Here is the target, a periplasmic protein from Enterobacteriaceae: MKKLMIAITLATVAAAPAHAINAKYREQLERSGCNEMNAGQGCDIHKTKAQNAAEAKKSQNFSKFAGTYSVFLRNGQRIGNKIIVVKPHEVRYNGHLAERPRVVNGVLLFSVQEAQFSITSTHGNELGTWFNDANDTGGTIGR

And here is the starting design, an 82-residue minibinder: MEKLENFDLLAVVFAKNKKGKRVQVPFVIKDGDQEEFEEALEKREKIVKELEEKGYRILSKFIYIPHKNKLYLLVGDRLREV

Predicted starting complex, target first:
């Protein structure tokens, strides 16, 4: 039986500031090497700086996802033929560099403006999803 | 819908806070069974609750399940063939 791979970065995102919470949170950021921008999004405030640095390097290797991908609406309509290109250290959408590409627990994540993209690496079943909250559109990603 | 055995699953909880910060919280099952599927539903709801407690609004929490050459979308607690 294959394991449930819930490998979710549930690291605490800072709540609205209160004085005591800010001081403790700042200490956790310093010890972990995280900052306010990446805490809970690729950097775990409960890990050491060395652990987070190692995970950050690992998260920037996209080799398992290399190739081209097309984008589809939920109804199966193709709207982007071979529009995503993944190389070992680079993701492009329609010829332009994608924003903040990273691998989190076996899922390649990246953004293009308001659209968010997620691609798994499963043998023979590369499956991805995308969602654009600017117009409430979304769908799937496939080869 | 067919009985779910040995399925793959991708779930991504997508949320945004009042400052416009977007987060994605993904999880995957490989070769899952019914028990793992039920655990995934519980995990997704835990992620949603934690994000809402941190001031995030949930934009999407869809689950996609490729199974036997078909693709299923989980909406709420019901599976629909896509």
């Amino acid at each position: 039986m294959k394991k449930l791979m819930i490998a979710i970065t549930l690291a605490t995102v800072a709540a609205a500031p209160a004085h005591a919470i800010n001081a403790k949170y700042r200490e956790q950021l310093e010890r972990s090497g995280c900052n306010e921008m990446n805490a809970g999004q690729g950097c775990d405030i409960h890990k050491t700086k060395a652990q987070n640095a190692a995970e950050a390097k690992k998260s920037q290797n996209f080799s398992k996802f290399a190739g081209t991908y097309s984008v589809f609406l939920r109804n199966g309509q193709r709207i982007g033929n071979k529009i995503i290109v993944v190389k070992p250290h680079e993701v492009r959408y329609n010829g332009h560099l994608a924003e903040r590409p990273r691998v989190v627990n076996g899922v390649l994540l990246f953004s293009v403006q308001e659209a968010q993209f997620s691609i798994t690496s499963t043998h023979g079943n590369e499956l991805g999803t995308w969602f654009n909250d600017a117009n409430d559109t979304g769908g799937t990603i496939g080869r | 819908m067919e009985k779910l055995e040995n399925f793959d699953l991708l779930a991504v909880v997508f949320a945004k806070n009042k400052k416009g910060k977007r987060v994605q919280v993904p999880f995957v099952i490989k070769d899952g069974d019914q028990e793992e599927f039920e655990e995934a539903l519980e995990k997704r709801e835990k992620i949603v609750k934690e994000l809402e407690e941190k001031g995030y609004r949930i934009l999407s929490k869809f689950i996609y399940i490729p199974h036997k050459n078909k693709l299923y979308l989980l909406v709420g607690d019901r599976l629909r063939e896509v």

The site lay mostly along the target's strands, where greasy Val107, Leu109, Leu127 and Phe131 sat among polar Gln116, Ser118 and Thr129, with acidic Glu114 and Asp133 in adjoining loops. The binder met it with strands of its own. All the structures were modeled, so take every effect on binding as computed rather than measured.

## Variant 1

Changing the binder's Phe14 to Arg gave a large gain in predicted affinity. On the first strand, phenylalanine had rested against the target's Gln116 and Phe131. Arginine kept both, reached Trp130, and hydrogen-bonded to Ser118 and to Thr129, including its backbone. A long stem with a polar tip probably suited this mixed surface. Meanwhile, the binder's Gln24 traded hydrogen bonds with the target's Gln116 and Ser118 for one to the Phe117 backbone. This became the baseline.

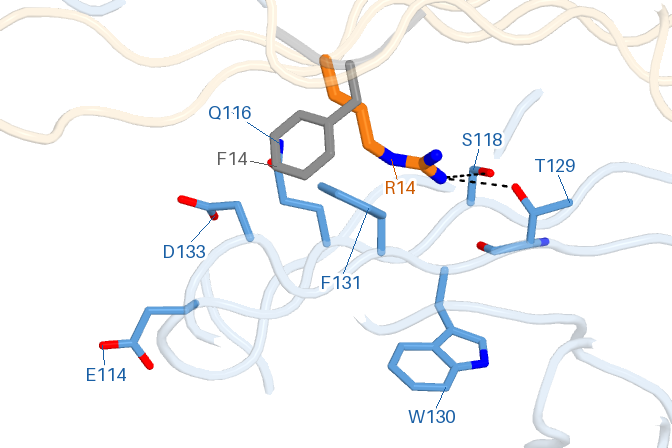
Phe14 to Arg, with the old side chain gray, the new one orange, and target residues including Ser118, Thr129 and Phe131 blue. In every panel, a dashed line is a polar contact in that particular model; the text goes by what most predictions agree on, which may be fewer bonds.

## Variant 2

With Pro26 to His and Val28 to Ile, the binder was predicted to grip far less tightly. No reliable pose emerged. On the second strand, Pro26 had nestled against the target's Val104, Val107 and Leu109, while Val28 only skimmed the surface. Polar histidine may have fitted that greasy patch poorly, though either edit could have been responsible.

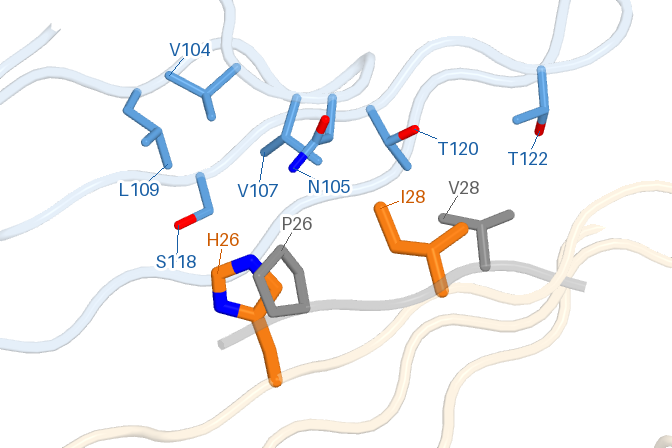
Pro26 to His and Val28 to Ile, near target Val104, Val107, Leu109 and Thr120.

## Variant 3

After Arg14 to Tyr and Val25 to Glu, predicted affinity fell below the baseline. Tyrosine still hydrogen-bonded to the target's Ser118 and Thr129, but lost Trp130 and the Thr129 backbone, hinting that arginine's reach mattered. Glu25, which only brushed the target's Gly40 and Gln41, may have shared the cost.

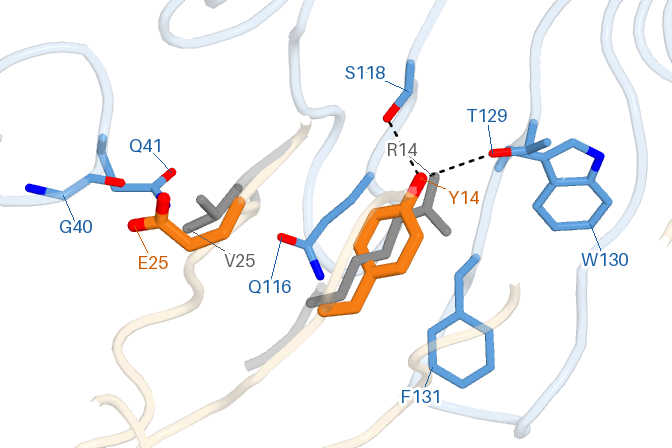
Arg14 to Tyr and Val25 to Glu, with target Gln41, Ser118, Thr129 and Trp130.

## Variant 4

Applied together, Arg22 to Thr and Leu59 to Ile were predicted to be very detrimental to binding. Short, neutral threonine gave up arginine's salt bridge to the target's Asp133 and its contact with Glu114. Ile59 kept leucine's partners, Phe131 and Asp133. The pose shifted, and although the binder's Lys16 found a salt bridge to Glu114, that apparently did not compensate.

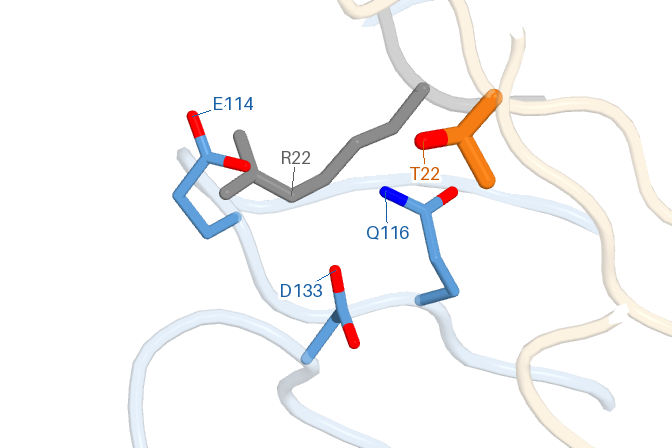
Arg22 to Thr, beside target Glu114, Gln116 and Asp133.

## Variant 5

Lys49 to Glu left the modeled complex about as stable as before. Neither side chain at this binder helix position made lasting contact with the target, which probably explains why reversing the charge mattered so little. The baseline stayed.

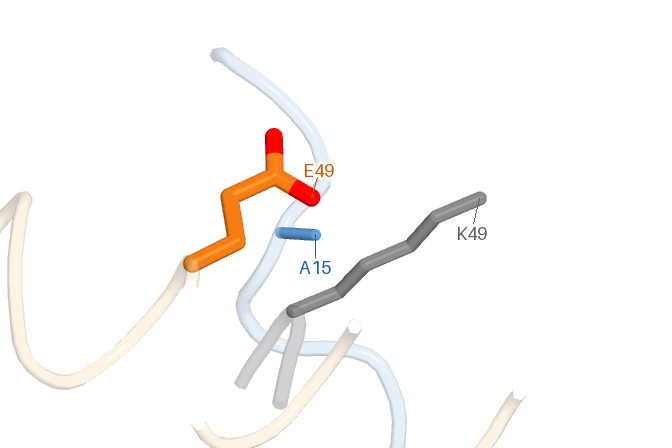
Lys49 to Glu, shown with target Ala15.

## Variant 6

Tyr64 to Pro with Val82 to Thr brought a large loss in predicted affinity. Pro64 still touched the target's Thr129, but the binder's last residue drew back from the target's Arg74. The pose moved, breaking contacts with target Val104 and His123. Proline lacks a backbone NH and may have distorted the third strand.

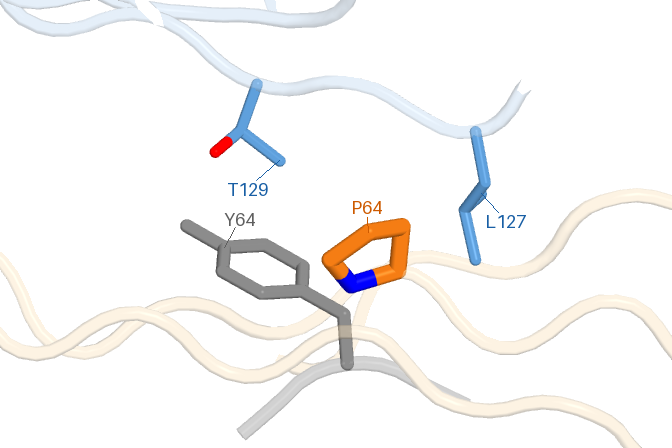
Tyr64 to Pro, near target Leu127 and Thr129.

## Variant 7

The form carrying Val12 to His and Gln24 to His was expected to hold the target far more weakly. It could not be placed with confidence. Val12 had grazed the target's Ser118, and Gln24 had lain against Leu109 and Gln116 while bonding to the Phe117 backbone. Two rigid rings may have crowded this space.

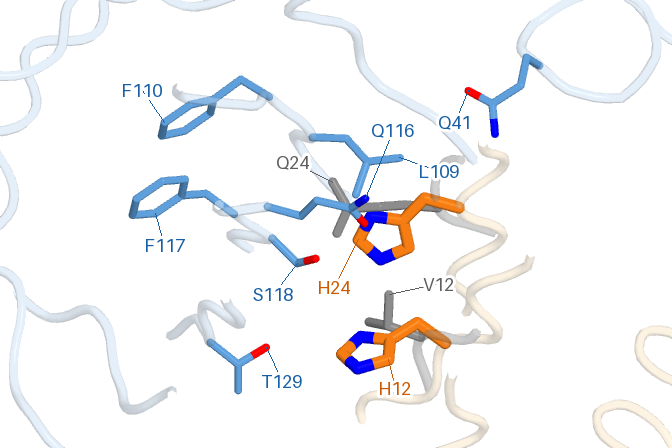
Val12 to His and Gln24 to His, around target Leu109, Gln116, Phe117 and Ser118.

## Variant 8

Following Asp31 to Ser and Tyr56 to Asn, computed affinity dropped sharply. The binding pose became uncertain. Asp31 had hydrogen-bonded to the target's His123, which serine might not reach. Tyr56, in a loop, had no stable target contact, so any cost there may have come through the binder's fold.

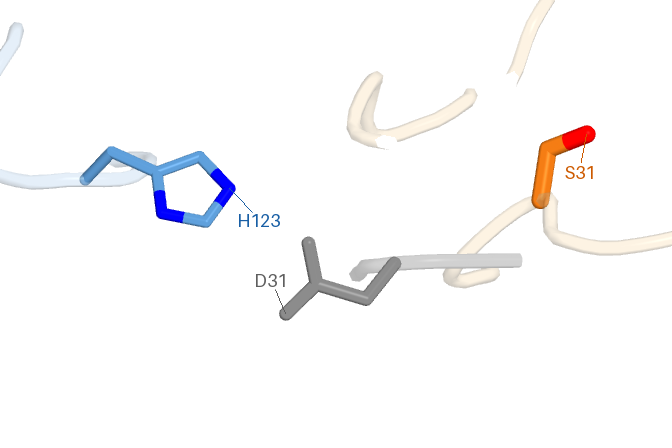
Asp31 to Ser, laid onto the earlier design's pose, beside target His123.

## Variant 9

Pro26 to Met with Tyr64 to Gln was predicted to harm binding greatly. No dependable arrangement was found. Pro26 had covered the target's valine-and-leucine patch, and Tyr64 had met Thr129. Since greasy methionine also fared badly at 26, proline's compact shape may have mattered, but neither replacement was tested alone.

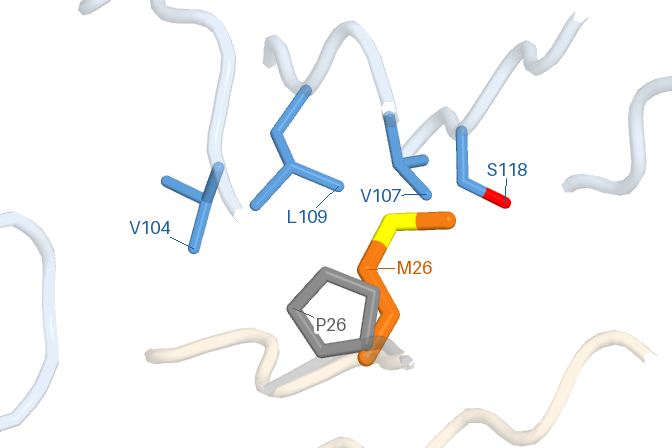
Pro26 to Met, overlaid on the earlier pose, with target Val104, Val107 and Leu109.

## Variant 10

Val23 to Leu and Ser60 to Asp stabilized the modeled complex. Valine had only skimmed the target's Gln116, whereas the longer leucine reached Gln41. On the third strand, Asp60 met the target's Phe131, where serine had made no regular contact. Either added contact might have helped, and both edits entered the baseline.

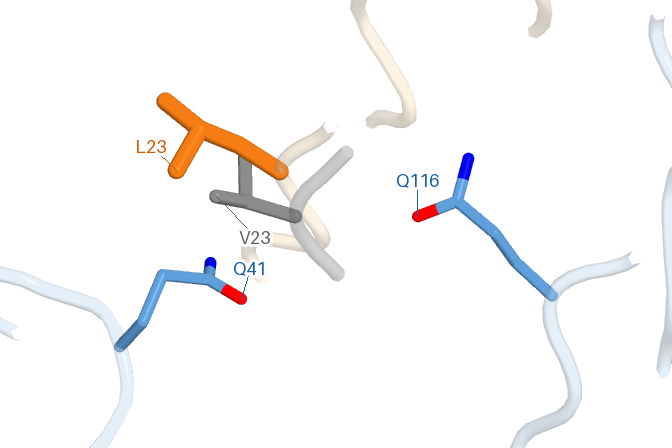
Val23 to Leu, with target Gln41 and Gln116.

## Variant 11

Leu23 to Phe with Val25 to Lys produced a steep loss in predicted affinity. The model offered no trustworthy pose. Both old side chains had been near the target's Gln41, leucine against it and valine just grazing it. Extra bulk or buried charge there may have been hard to accommodate.

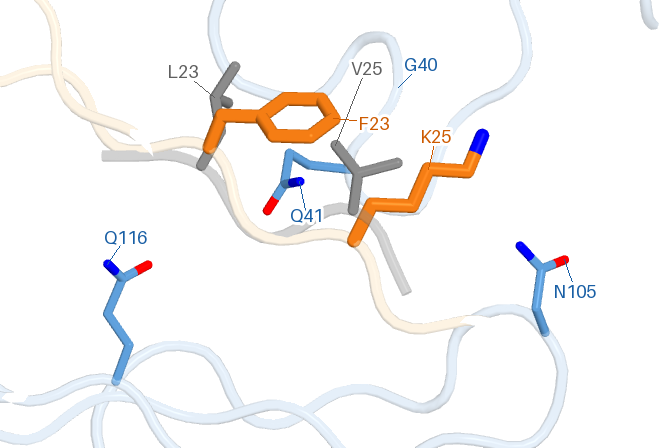
Leu23 to Phe and Val25 to Lys, superposed on the earlier pose, near target Gly40 and Gln41.

## Variant 12

With Tyr64 to Leu and Leu73 to Tyr, the binder was predicted to grip more tightly. Leu64 kept the target's Thr129 and Thr140 and added Leu127 and Gly128, perhaps settling in better than a flat ring. On the fourth strand, Tyr73 reached the target's Arg74, which leucine had not. The binder's Leu10, Lys30 and Phe62 also gained contacts. The pair shared the credit and was carried forward.

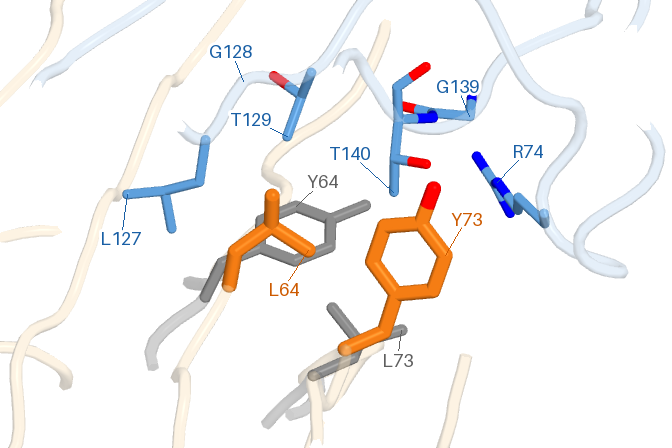
Tyr64 to Leu and Leu73 to Tyr, with target Arg74, Leu127, Gly128, Thr129 and Thr140.

## Variant 13

After Ile29 to Trp and Asp31 to Leu, predicted affinity sank far below the baseline. Position 29 stayed clear of the target, and leucine could not make aspartate's hydrogen bond to the target's His123. The binder's Asp8 lost its bond to His123 too, and Lys30 left target Thr122, suggesting that this edge had loosened.

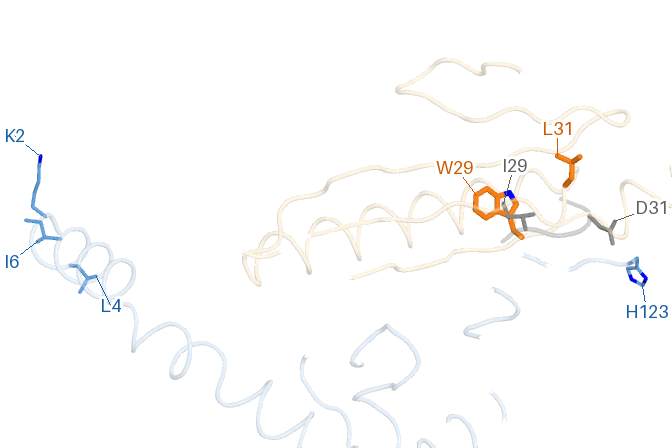
Ile29 to Trp and Asp31 to Leu, with target His123, Lys2, Leu4 and Ile6.

## Variant 14

On its own, Leu59 to Trp was predicted to be strongly detrimental. Tryptophan retained the target's Phe131 and Asp133, while the binder's Leu64 lost target Leu127. The big ring may have wedged the surfaces apart, though the contacts hardly explain so large a drop.

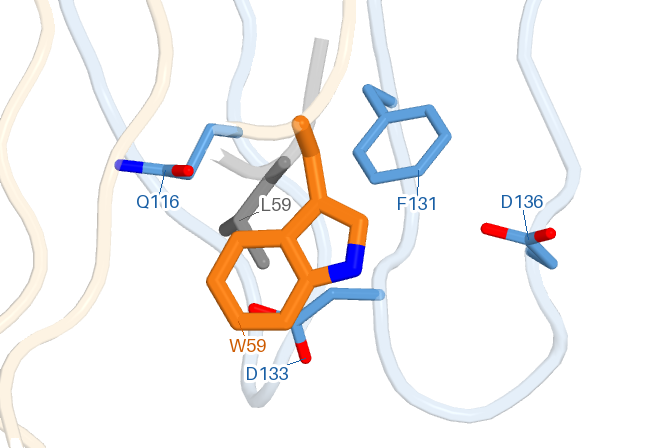
Leu59 to Trp, near target Phe131 and Asp133.

## Variant 15

Returning Leu23 to Val left the complex's computed stability about unchanged. Valine only brushed the target's Gln41 and Gln116, and the binder's Lys30 lost target Thr122. Leucine's extra reach thus seemed to add little, pointing to Asp60 as the likelier source of their earlier gain. The baseline kept leucine.

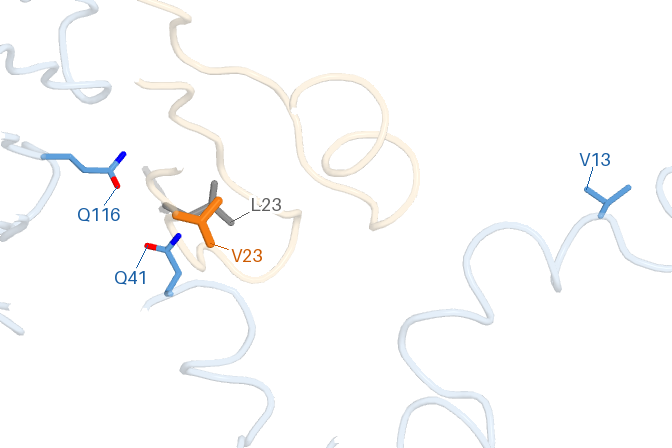
Leu23 to Val, with target Gln41 and Gln116.

## Variant 16

Gln24 to Ala with Leu64 to Phe meant a large loss in predicted affinity. Alanine kept the target's Leu109 but gave up Gln116 and the Phe117 backbone bond. Phe64 retained only Thr129 of leucine's partners, and the binder's Phe62 slipped off that threonine. Either edit could have caused the loss.

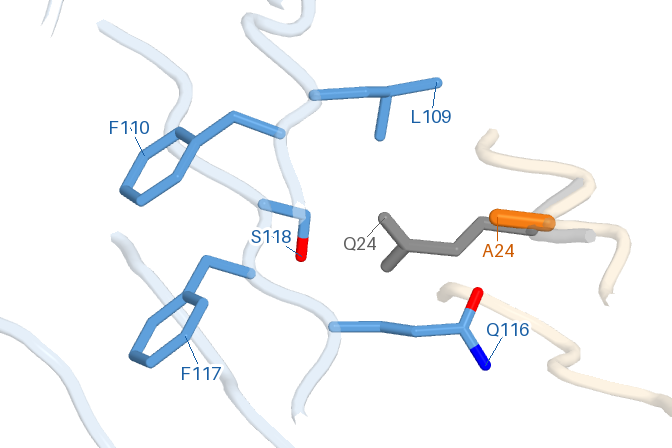
Gln24 to Ala, beside target Leu109, Gln116 and Phe117.

## What the target wanted

The best design was variant 12, which carried Arg14, Leu23, Asp60, Leu64 and Tyr73. It was predicted to bind far better than the start, with a confidently modeled interface.

Here is its sequence: MEKLENFDLLAVVRAKNKKGKRLQVPFVIKDGDQEEFEEALEKREKIVKELEEKGYRILDKFILIPHKNKLYYLVGDRLREV

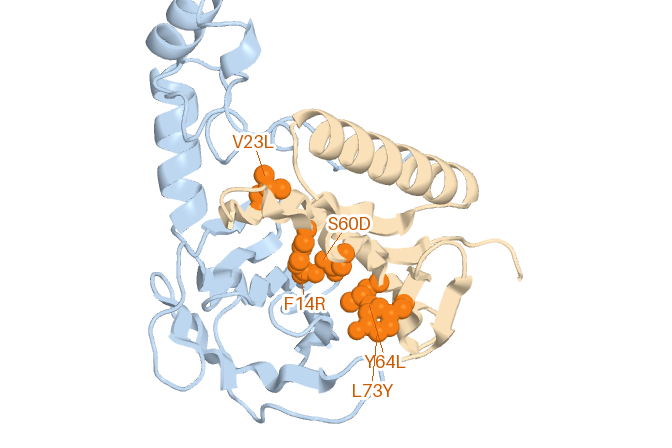
The final complex, with the target pale blue, the binder pale orange, and side chains that differ from the start as orange spheres.

Most clearly, the predictions favored a long hydrogen-bond donor at binder position 14, with arginine reaching the target's Ser118 and Thr129. They also favored moderate bulk at 59, leucine rather than tryptophan, against target Phe131.

Paired edits gave softer support to Arg22 for the target's acidic Asp133, Gln24 for the Phe117 backbone, compact Pro26 for the greasy patch, and Asp31 for His123. The same went for Asp60 beside target Phe131, aliphatic Leu64 over Leu127 and Thr129, and aromatic Tyr73 against Arg74. Binder position 23 accepted valine or leucine, and 49 either charge.

The predictions argued against stripping away those polar anchors, putting proline at binder position 64, or adding rings at 23, 24, 26 or 59.